# Editing a nanobody against a PEP-CTERM protein

The target is a PEP-CTERM sorting domain-containing protein from Pseudoduganella.

Target sequence: MNVQVAANTRVTVTFDASIDVATTVGLDAAGNAERAMGRILMAFDGLDADGAWVIDEQFQELVAGYRVDNAGNVLGDTLHWDGQLSVSFANWTGSDTVATLYSEGVIGGSSVVSAVPEPATYGMLLGGLALLGVAARRKKAAC

Starting nanobody, numbered sequentially along the chain: EVQLVESGGGVVQPGGSLRLSCVASRISFRISSLAWYRQTPGNQRDWLATISLGGRTHYADSVKGRFTVSRDNAKNTVYLQMNSLRPEDTALYYCRDFLWGYWGQGTLVTVSS

A model of the two together, with the target as the first chain:
């Protein structure tokens, strides 16, 4: 997504996000592992005052495998994360510029039993790019 | 202390190729977004290329089409493939991490006939 950033302006975008991953059986009788992975990445990138392409990015990743209960049974596992991702871009070039706000959600997995449906809460990217962040359009960077 | 370490520099004739590598000095440090810069004596560092953690790439016009930045996350390594090298590419080449702002010490590339 292209974002117009005015001269001498810093834009910060904040997203609320969650990841849910689950495995159902863990291992088969031959020892092949079930895995479920989820990752969310947010990035805000563009040209800085020196003409370099700079990136501010954050990510979260969960990988579910198997677990063993007290009786020694191999079971699936369930992992959850929720939190906030925040990225910013500062335009100190003296002219209006265009920066890129980028989001990526990746889900992946392998199953050892037929096409097993993943649990209903496979939420990857949940926050809208435009609605949950509060951008301070003008910050003095005393940095 | 974490440092980035560049390698792969050397002497090459015009039209030749080199591949630079950037690694972290500590095994536990995961390289995130990274850029390559170069510097000649008496000048500021020039940005060449940037690669995101997800593999998105951007290039300065002066190297677009000749240089390729890539990464191997399993090896925690970022590469700069430099093709069709010219005498004006002679410089000290640096990698820079964006998460922490670390720089490497540089690797020298000399392109001379």
């Amino acid at each position: 997504m292209n974002v117009q950033v005015a001269a001498n302006t810093r834009v910060t975008v904040t997203f609320d996000a969650s990841i849910d991953v689950a495995t159902t059986v863990g291992l088969d009788a031959a020892g092949n592992a079930e895995r479920a992975m989820g990752r969310i990445l947010m990035a805000f990138d563009g040209l800085d005052a020196d003409g370099a392409w700079v990136i501010d990015e954050q990510f979260q990743e969960l990988v579910a495998g198997y677990r063993v209960d007290n009786a020694g049974n191999v079971l699936g596992d369930t992992l959850h994360w929720d939190g906030q991702l925040s990225v910013s871009f500062a335009n100190w070039t003296g002219s209006d510029t265009v920066a890129t706000l980028y989001s990526e959600g990746v889900i992946g997995g392998s199953s050892v039993v037929s096409a097993v449906p993943e649990p209903a809460t496979y939420g990857m990217l949940l926050g809208g790019l435009a609605l949950l962040g509060v951008a301070a359009r003008r910050k003095k960077a005393a940095c | 202390e974490v440092q980035l370490v560049e390698s792969g520099g050397g002497v090459v004739q015009p039209g030749g190729s080199l591949r630079l590598s950037c690694v972290a000095s500590r095994i536990s440090f995961r390289i995130s977004s990274l850029a390559w810069y170069r510097q000649t004596p008496g000048n500021q560092r020039d940005w060449l290329a940037t690669i995101s953690l997800g593999g998105r790439t951007h290039y300065a016009d002066s190297v677009k089409g000749r240089f390729t930045v890539s990464r191997d996350n399993a090896k925690n390594t970022v590469y700069l493939q430099m093709n069709s090298l010219r005498p004006e590419d002679t410089a000290l080449y640096y990698c820079r991490d964006f998460l922490w702002g670390y720089w490497g010490q540089g690797t020298l590339v000399t392109v001379s006939s």

All structures and binding outcomes here are computer predictions, not measurements.

Variant 1. With I51T+S52R, the binder is predicted to hold the target less tightly than the starting design. Both original CDR2 residues graze target I55, and binder S52 also brushes target E57. The variant has no reliable pose. Arginine might be too bulky here, though the loss of isoleucine could also matter.

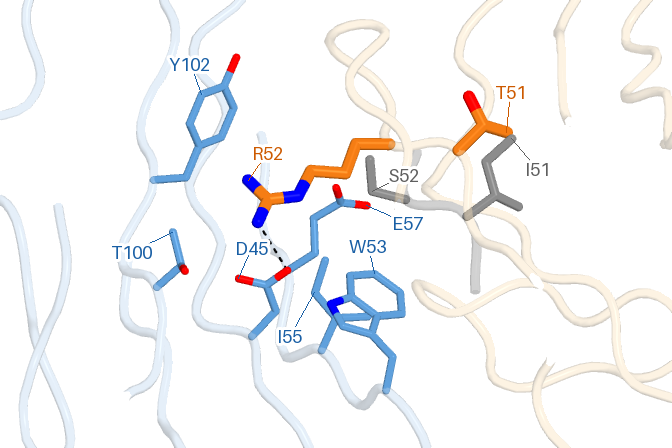
I51T+S52R near target I55 and E57, with old side chains in gray, new ones in orange and target residues in blue. These views use one predicted model apiece and draw its polar contacts as dashes; the text counts only contacts that most of the models share.

Variant 2. As long as S33T+T50S is included, predicted binding falls far below that of the starting design. Binder S33, in CDR1, hydrogen-bonds to target E57 and rests on I55. Binder T50, in CDR2, bonds to the backbone of target W53 and lies against W53 and I55. Both edits keep a hydroxyl and merely add or remove a methyl, yet no convincing complex emerges to show what goes wrong.

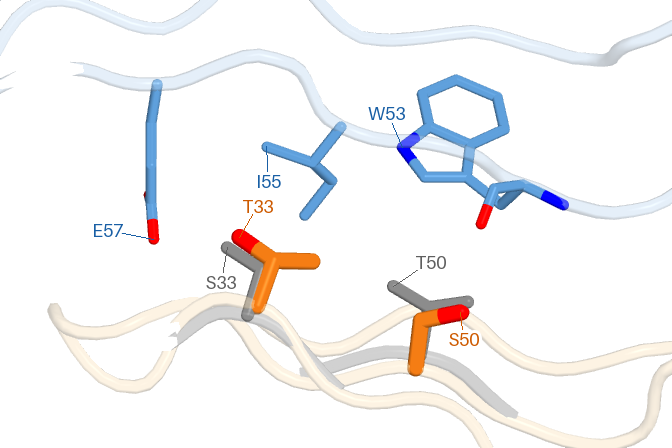
S33T+T50S laid onto the earlier pose, with target W53, I55 and E57.

Variant 3. Next is the binder carrying T50L+H58K+F98G, which is predicted to bind far more weakly than the starting design. Binder T50 and H58 both hydrogen-bond to target W53 and press against it, while F98 in CDR3 covers target V54. The variant's placement is uncertain, but removing a hydroxyl and two rings plausibly strips too much support from this target strand.

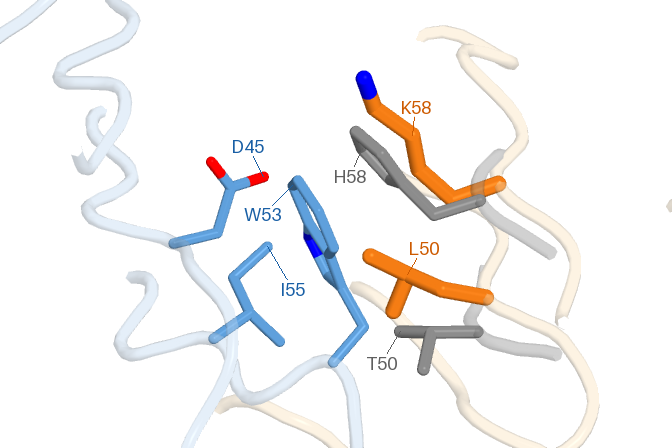
T50L and H58K with target D45, W53 and I55.

Variant 4. With L53R+G54D+R56K, the binder is expected to lose much of its grip. In CDR2, L53 sits against target L41 and F59, G54 skims L41, and R56 forms a salt bridge with target D45. No dependable pose remains. The new aspartate could be unwelcome near acidic target E57, and lysine may not reproduce arginine's bonding geometry.

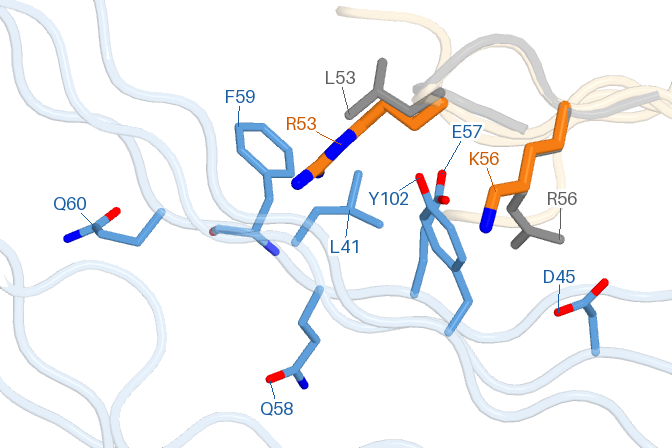
L53R and R56K laid onto the earlier pose, with target L41, D45, E57 and F59.

Variant 5. With S33T+H58G in place, the binder is expected to trail the starting design badly. Glycine removes the binder ring that lies on target W53 and hydrogen-bonds to it, while threonine alters a residue bonded to target E57. The variant cannot be placed with confidence, leaving each edit's share unclear.

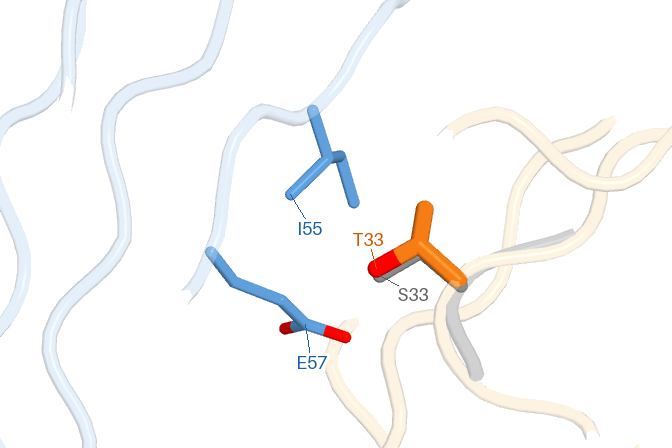
S33T laid onto the earlier pose, with target I55 and E57.

Variant 6. Here the binder carries L53R+F98Q and outperforms the starting design in predicted binding. Binder Q98 keeps phenylalanine's contact with target V54 and adds hydrogen bonds to the backbone of W53 and I55, suggesting that an amide suits this strand's exposed edge. Binder R53 gives up leucine's packing and only grazes target E57. Binder S33 switches its bonding from target E57 to the I55 backbone, and S52 picks up E57. Both edits enter the working design.

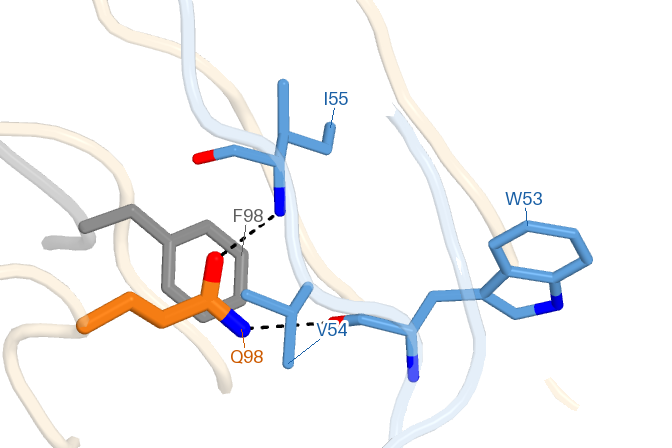
F98Q with target W53, V54 and I55.

Variant 7. With S33T+G54S, the binder is predicted to grip the target more tightly than the working design. Binder S54 retains glycine's backbone hydrogen bond to target E57 and adds another through its hydroxyl, a plausible source of the gain. Binder T33 keeps its bond to the target I55 backbone. S33T appeared in two variants predicted to be much weaker, so its effect may depend on its companions. Both edits are kept.

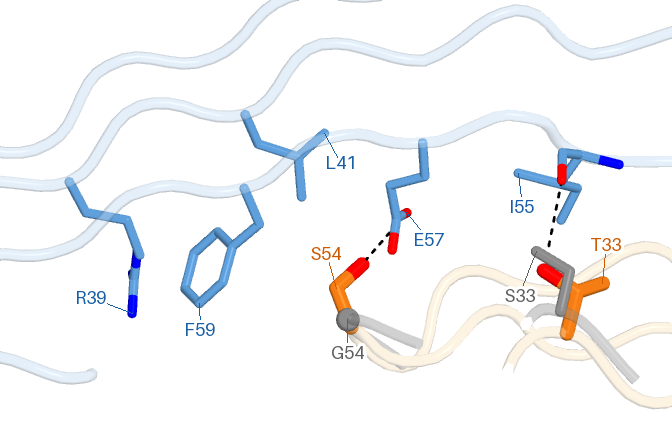
S33T+G54S with target L41, I55, E57 and F59.

Variant 8. As long as T33V+Q98Y is present, predicted binding drops far below the working design's. Binder T33 and Q98 both hydrogen-bond to the backbone of target I55. Valine has threonine's shape without its hydroxyl, and tyrosine replaces a flexible amide with a bulky ring. Losing both bonds could explain why no reliable pose is found.

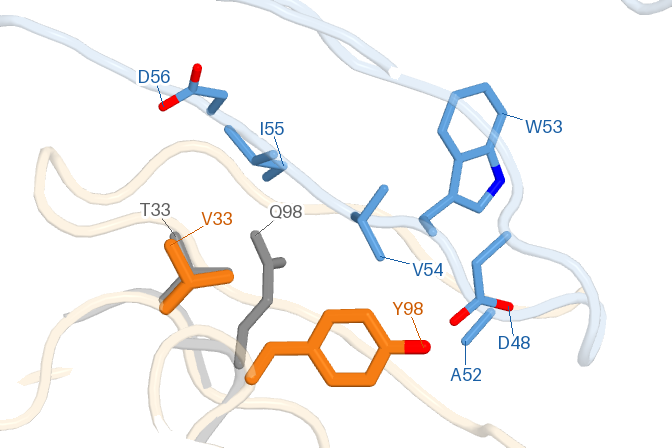
T33V+Q98Y laid onto the earlier pose, with target W53, V54 and I55.

Variant 9. The binder carrying L34M+R53I roughly matches the working design in predicted binding. Binder position 34 makes no lasting target contact either way. Where binder R53 only brushed target E57, I53 bonds to it through the backbone and leans on F59, but binder H58 loses its contacts with target D45 and I55. These changes may cancel, and neither edit is kept.

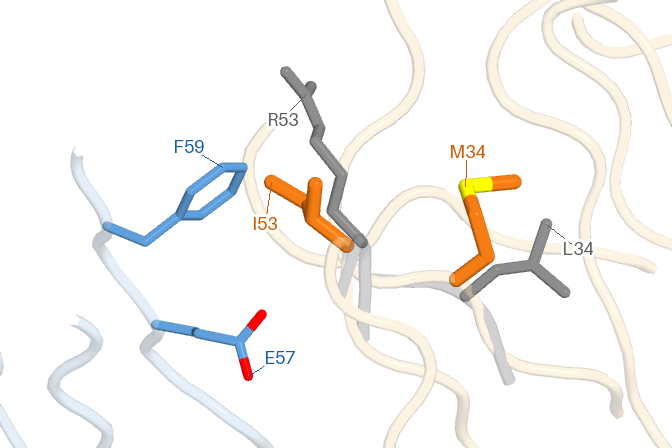
L34M+R53I with target E57 and F59.

Variant 10. With S52L+R53E, the binder is expected to attach far more weakly than the working design. Binder S52 fits against target I55 and hydrogen-bonds to E57, a bond leucine's side chain cannot make. Glutamate at binder position 53 also brings negative charge toward target E57. Either could account for the lack of a credible pose.

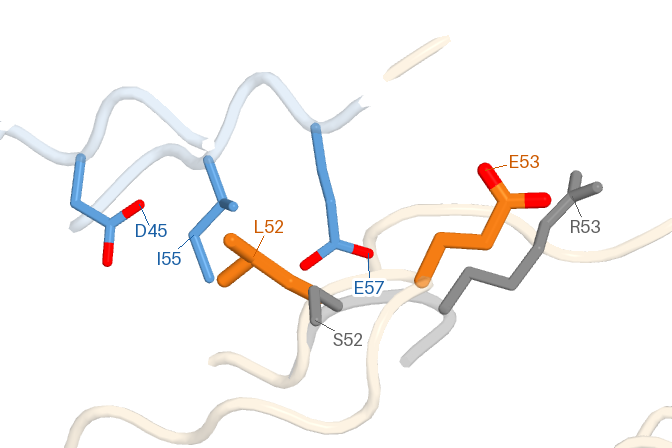
S52L+R53E laid onto the earlier pose, with target D45, I55 and E57.

Variant 11. With S54R+R56Y+H58D included, the binder is expected to fall well short of the working design. All three original residues engage target acids: S54 bonds to E57, R56 forms salt bridges with D45 and E57, and H58 bonds to D45. The variant has no trustworthy pose. Dismantling this network and placing aspartate near target D45 probably costs more than a relocated arginine can recover.

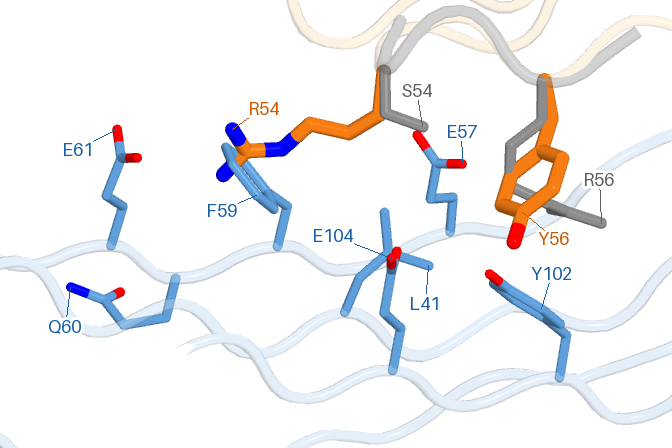
S54R and R56Y laid onto the earlier pose, with target E57, F59 and Y102.

Variant 12. Now the binder carries T33I+T50S, and its predicted binding is far weaker than the working design's. Binder I33 touches target I55 but loses threonine's backbone hydrogen bond, and binder Q98 shifts its bond from target I55 to W53. Binder S50 still bonds to the target W53 backbone but no longer nestles against W53 and I55. A loosened hold around target I55 is the likely cost.

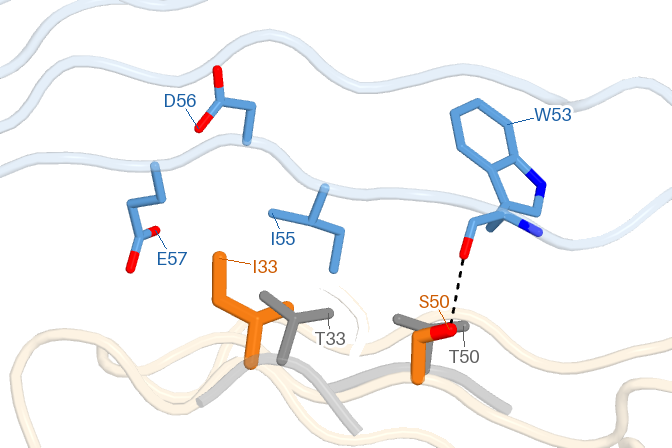
T33I+T50S with target W53, I55, D56 and E57.

Variant 13. With F29I+T50V+W100D, the binder is predicted to bind more strongly than the working design. The pose shifts. In CDR3, D100 forms a salt bridge with target R10, where tryptophan had no steady contact. Binder V50 gives up target W53 but stays against I55, and position 29 remains off the interface. Binder R53 gains a salt bridge with target D56 and bonds to the backbone of E57 and S86. The new charge pairs probably help, and all three edits carry forward.

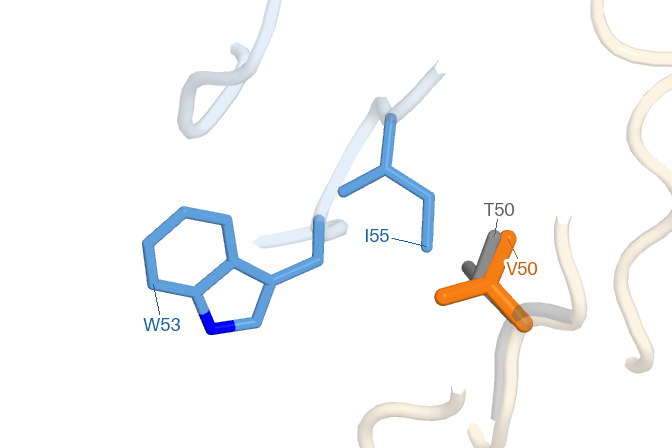
T50V with target W53 and I55, the old binder laid onto the new pose.

Variant 14. As long as V50L+L99P is included, the binder is predicted to lag far behind the working design. Binder L99 lies against target R10 and bonds to it through the backbone. Proline, which lacks a backbone NH, makes neither contact. The larger binder L50 reaches target W53 as well as I55, but the pose moves, breaking the bonds from binder T33 to target I55 and from binder R53 to target D56.

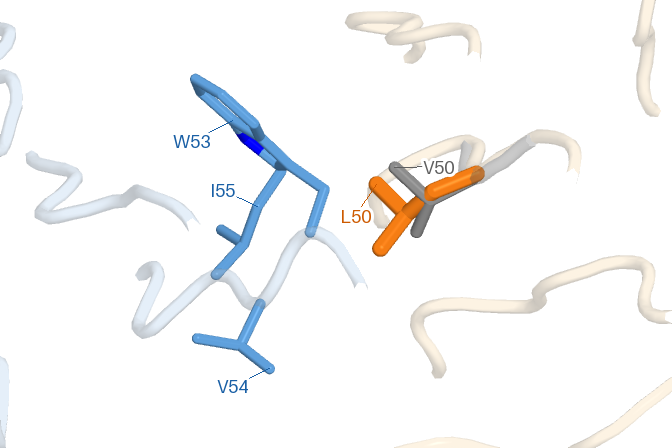
V50L with target W53, V54 and I55, the old binder laid onto the new pose.

Variant 15. The binder carrying V50T+H58G comes out about level with the working design in predicted binding. Binder T50 regains its contacts with target W53, while G58 loses histidine's packing on W53 and I55, and binder R56 loses its salt bridge with target D45. Threonine may offset these losses, so the histidine seems dispensable in this setting. Neither edit is kept.

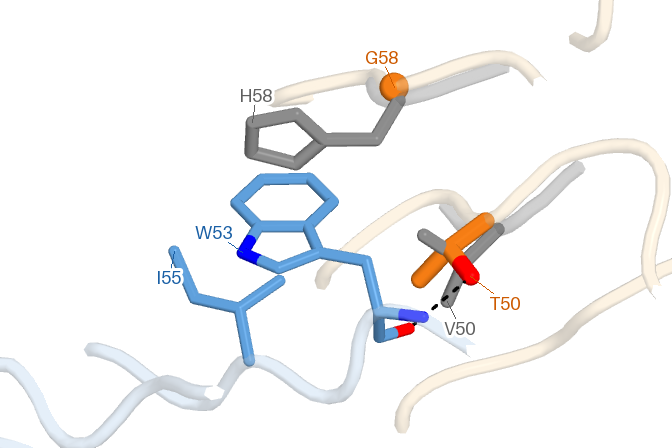
V50T+H58G with target W53 and I55.

Variant 16. With L99F+G101D, the binder is expected to hold on far less tightly than the working design. Binder F99 loses leucine's contacts with target R10, and D101 finds no partner where glycine grazed target W92. The pose shifts, and again binder T33 lets go of target I55 and binder R53 of target D56. The CDR3 loop may have little room for larger side chains here.

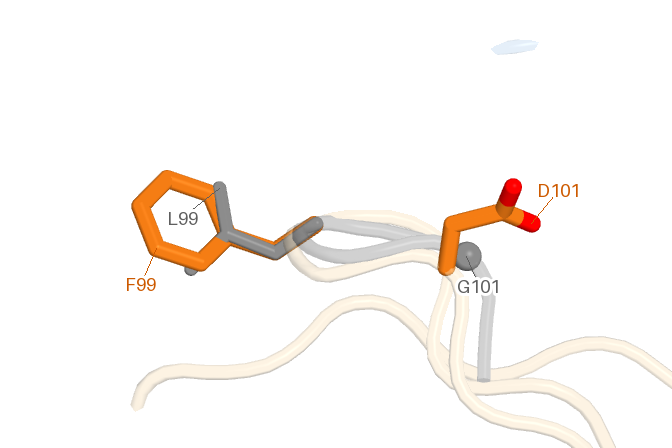
L99F+G101D with the old binder laid onto the new pose and no target residue close enough to draw.

The best design overall is variant 13, which differs from the start by F29I+S33T+T50V+L53R+G54S+F98Q+W100D. It is predicted to bind far better than the start, with a confidently modelled interface.

Final sequence: EVQLVESGGGVVQPGGSLRLSCVASRISIRISTLAWYRQTPGNQRDWLAVISRSGRTHYADSVKGRFTVSRDNAKNTVYLQMNSLRPEDTALYYCRDQLDGYWGQGTLVTVSS

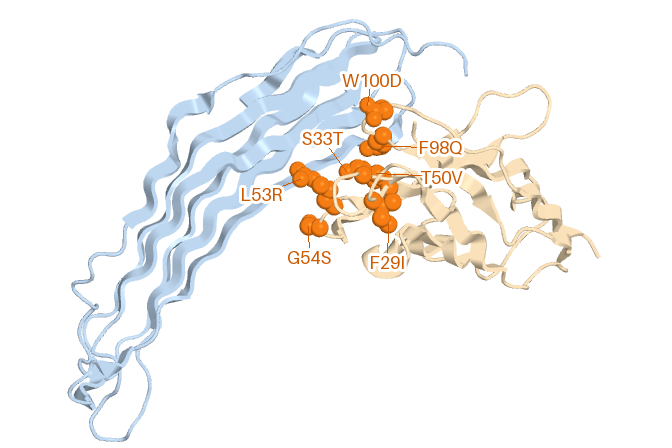
The final complex, with the target in pale blue, the binder in pale orange and side chains that differ from the start as orange spheres.

The predictions favor a binder that follows the target strand from A52 to E57, combining hydrogen bonds to its backbone with packing on its side chains. On the binder, that means a small hydroxyl side chain at 33, glutamine at 98 and valine or threonine at 50, with framework W47 against target A52 and W53. Binder H58 adds packing but can be spared in some settings.

The predictions also favor complementing the target's charges. Binder S52 and S54 hydrogen-bond to target E57, while R53 and R56 pair with target D56, D45 and E57. In CDR3, L99 and D100 hold target R10, and R96 rests on target W92.

The substitutions to avoid are bulky residues at binder positions 52 and 54, acids in CDR2, purely hydrophobic residues at 33, serine or leucine at 50, and replacements for R56, Q98 or L99. Every variant combines several edits, so these preferences are inferences from combinations and may depend on the surrounding sequence.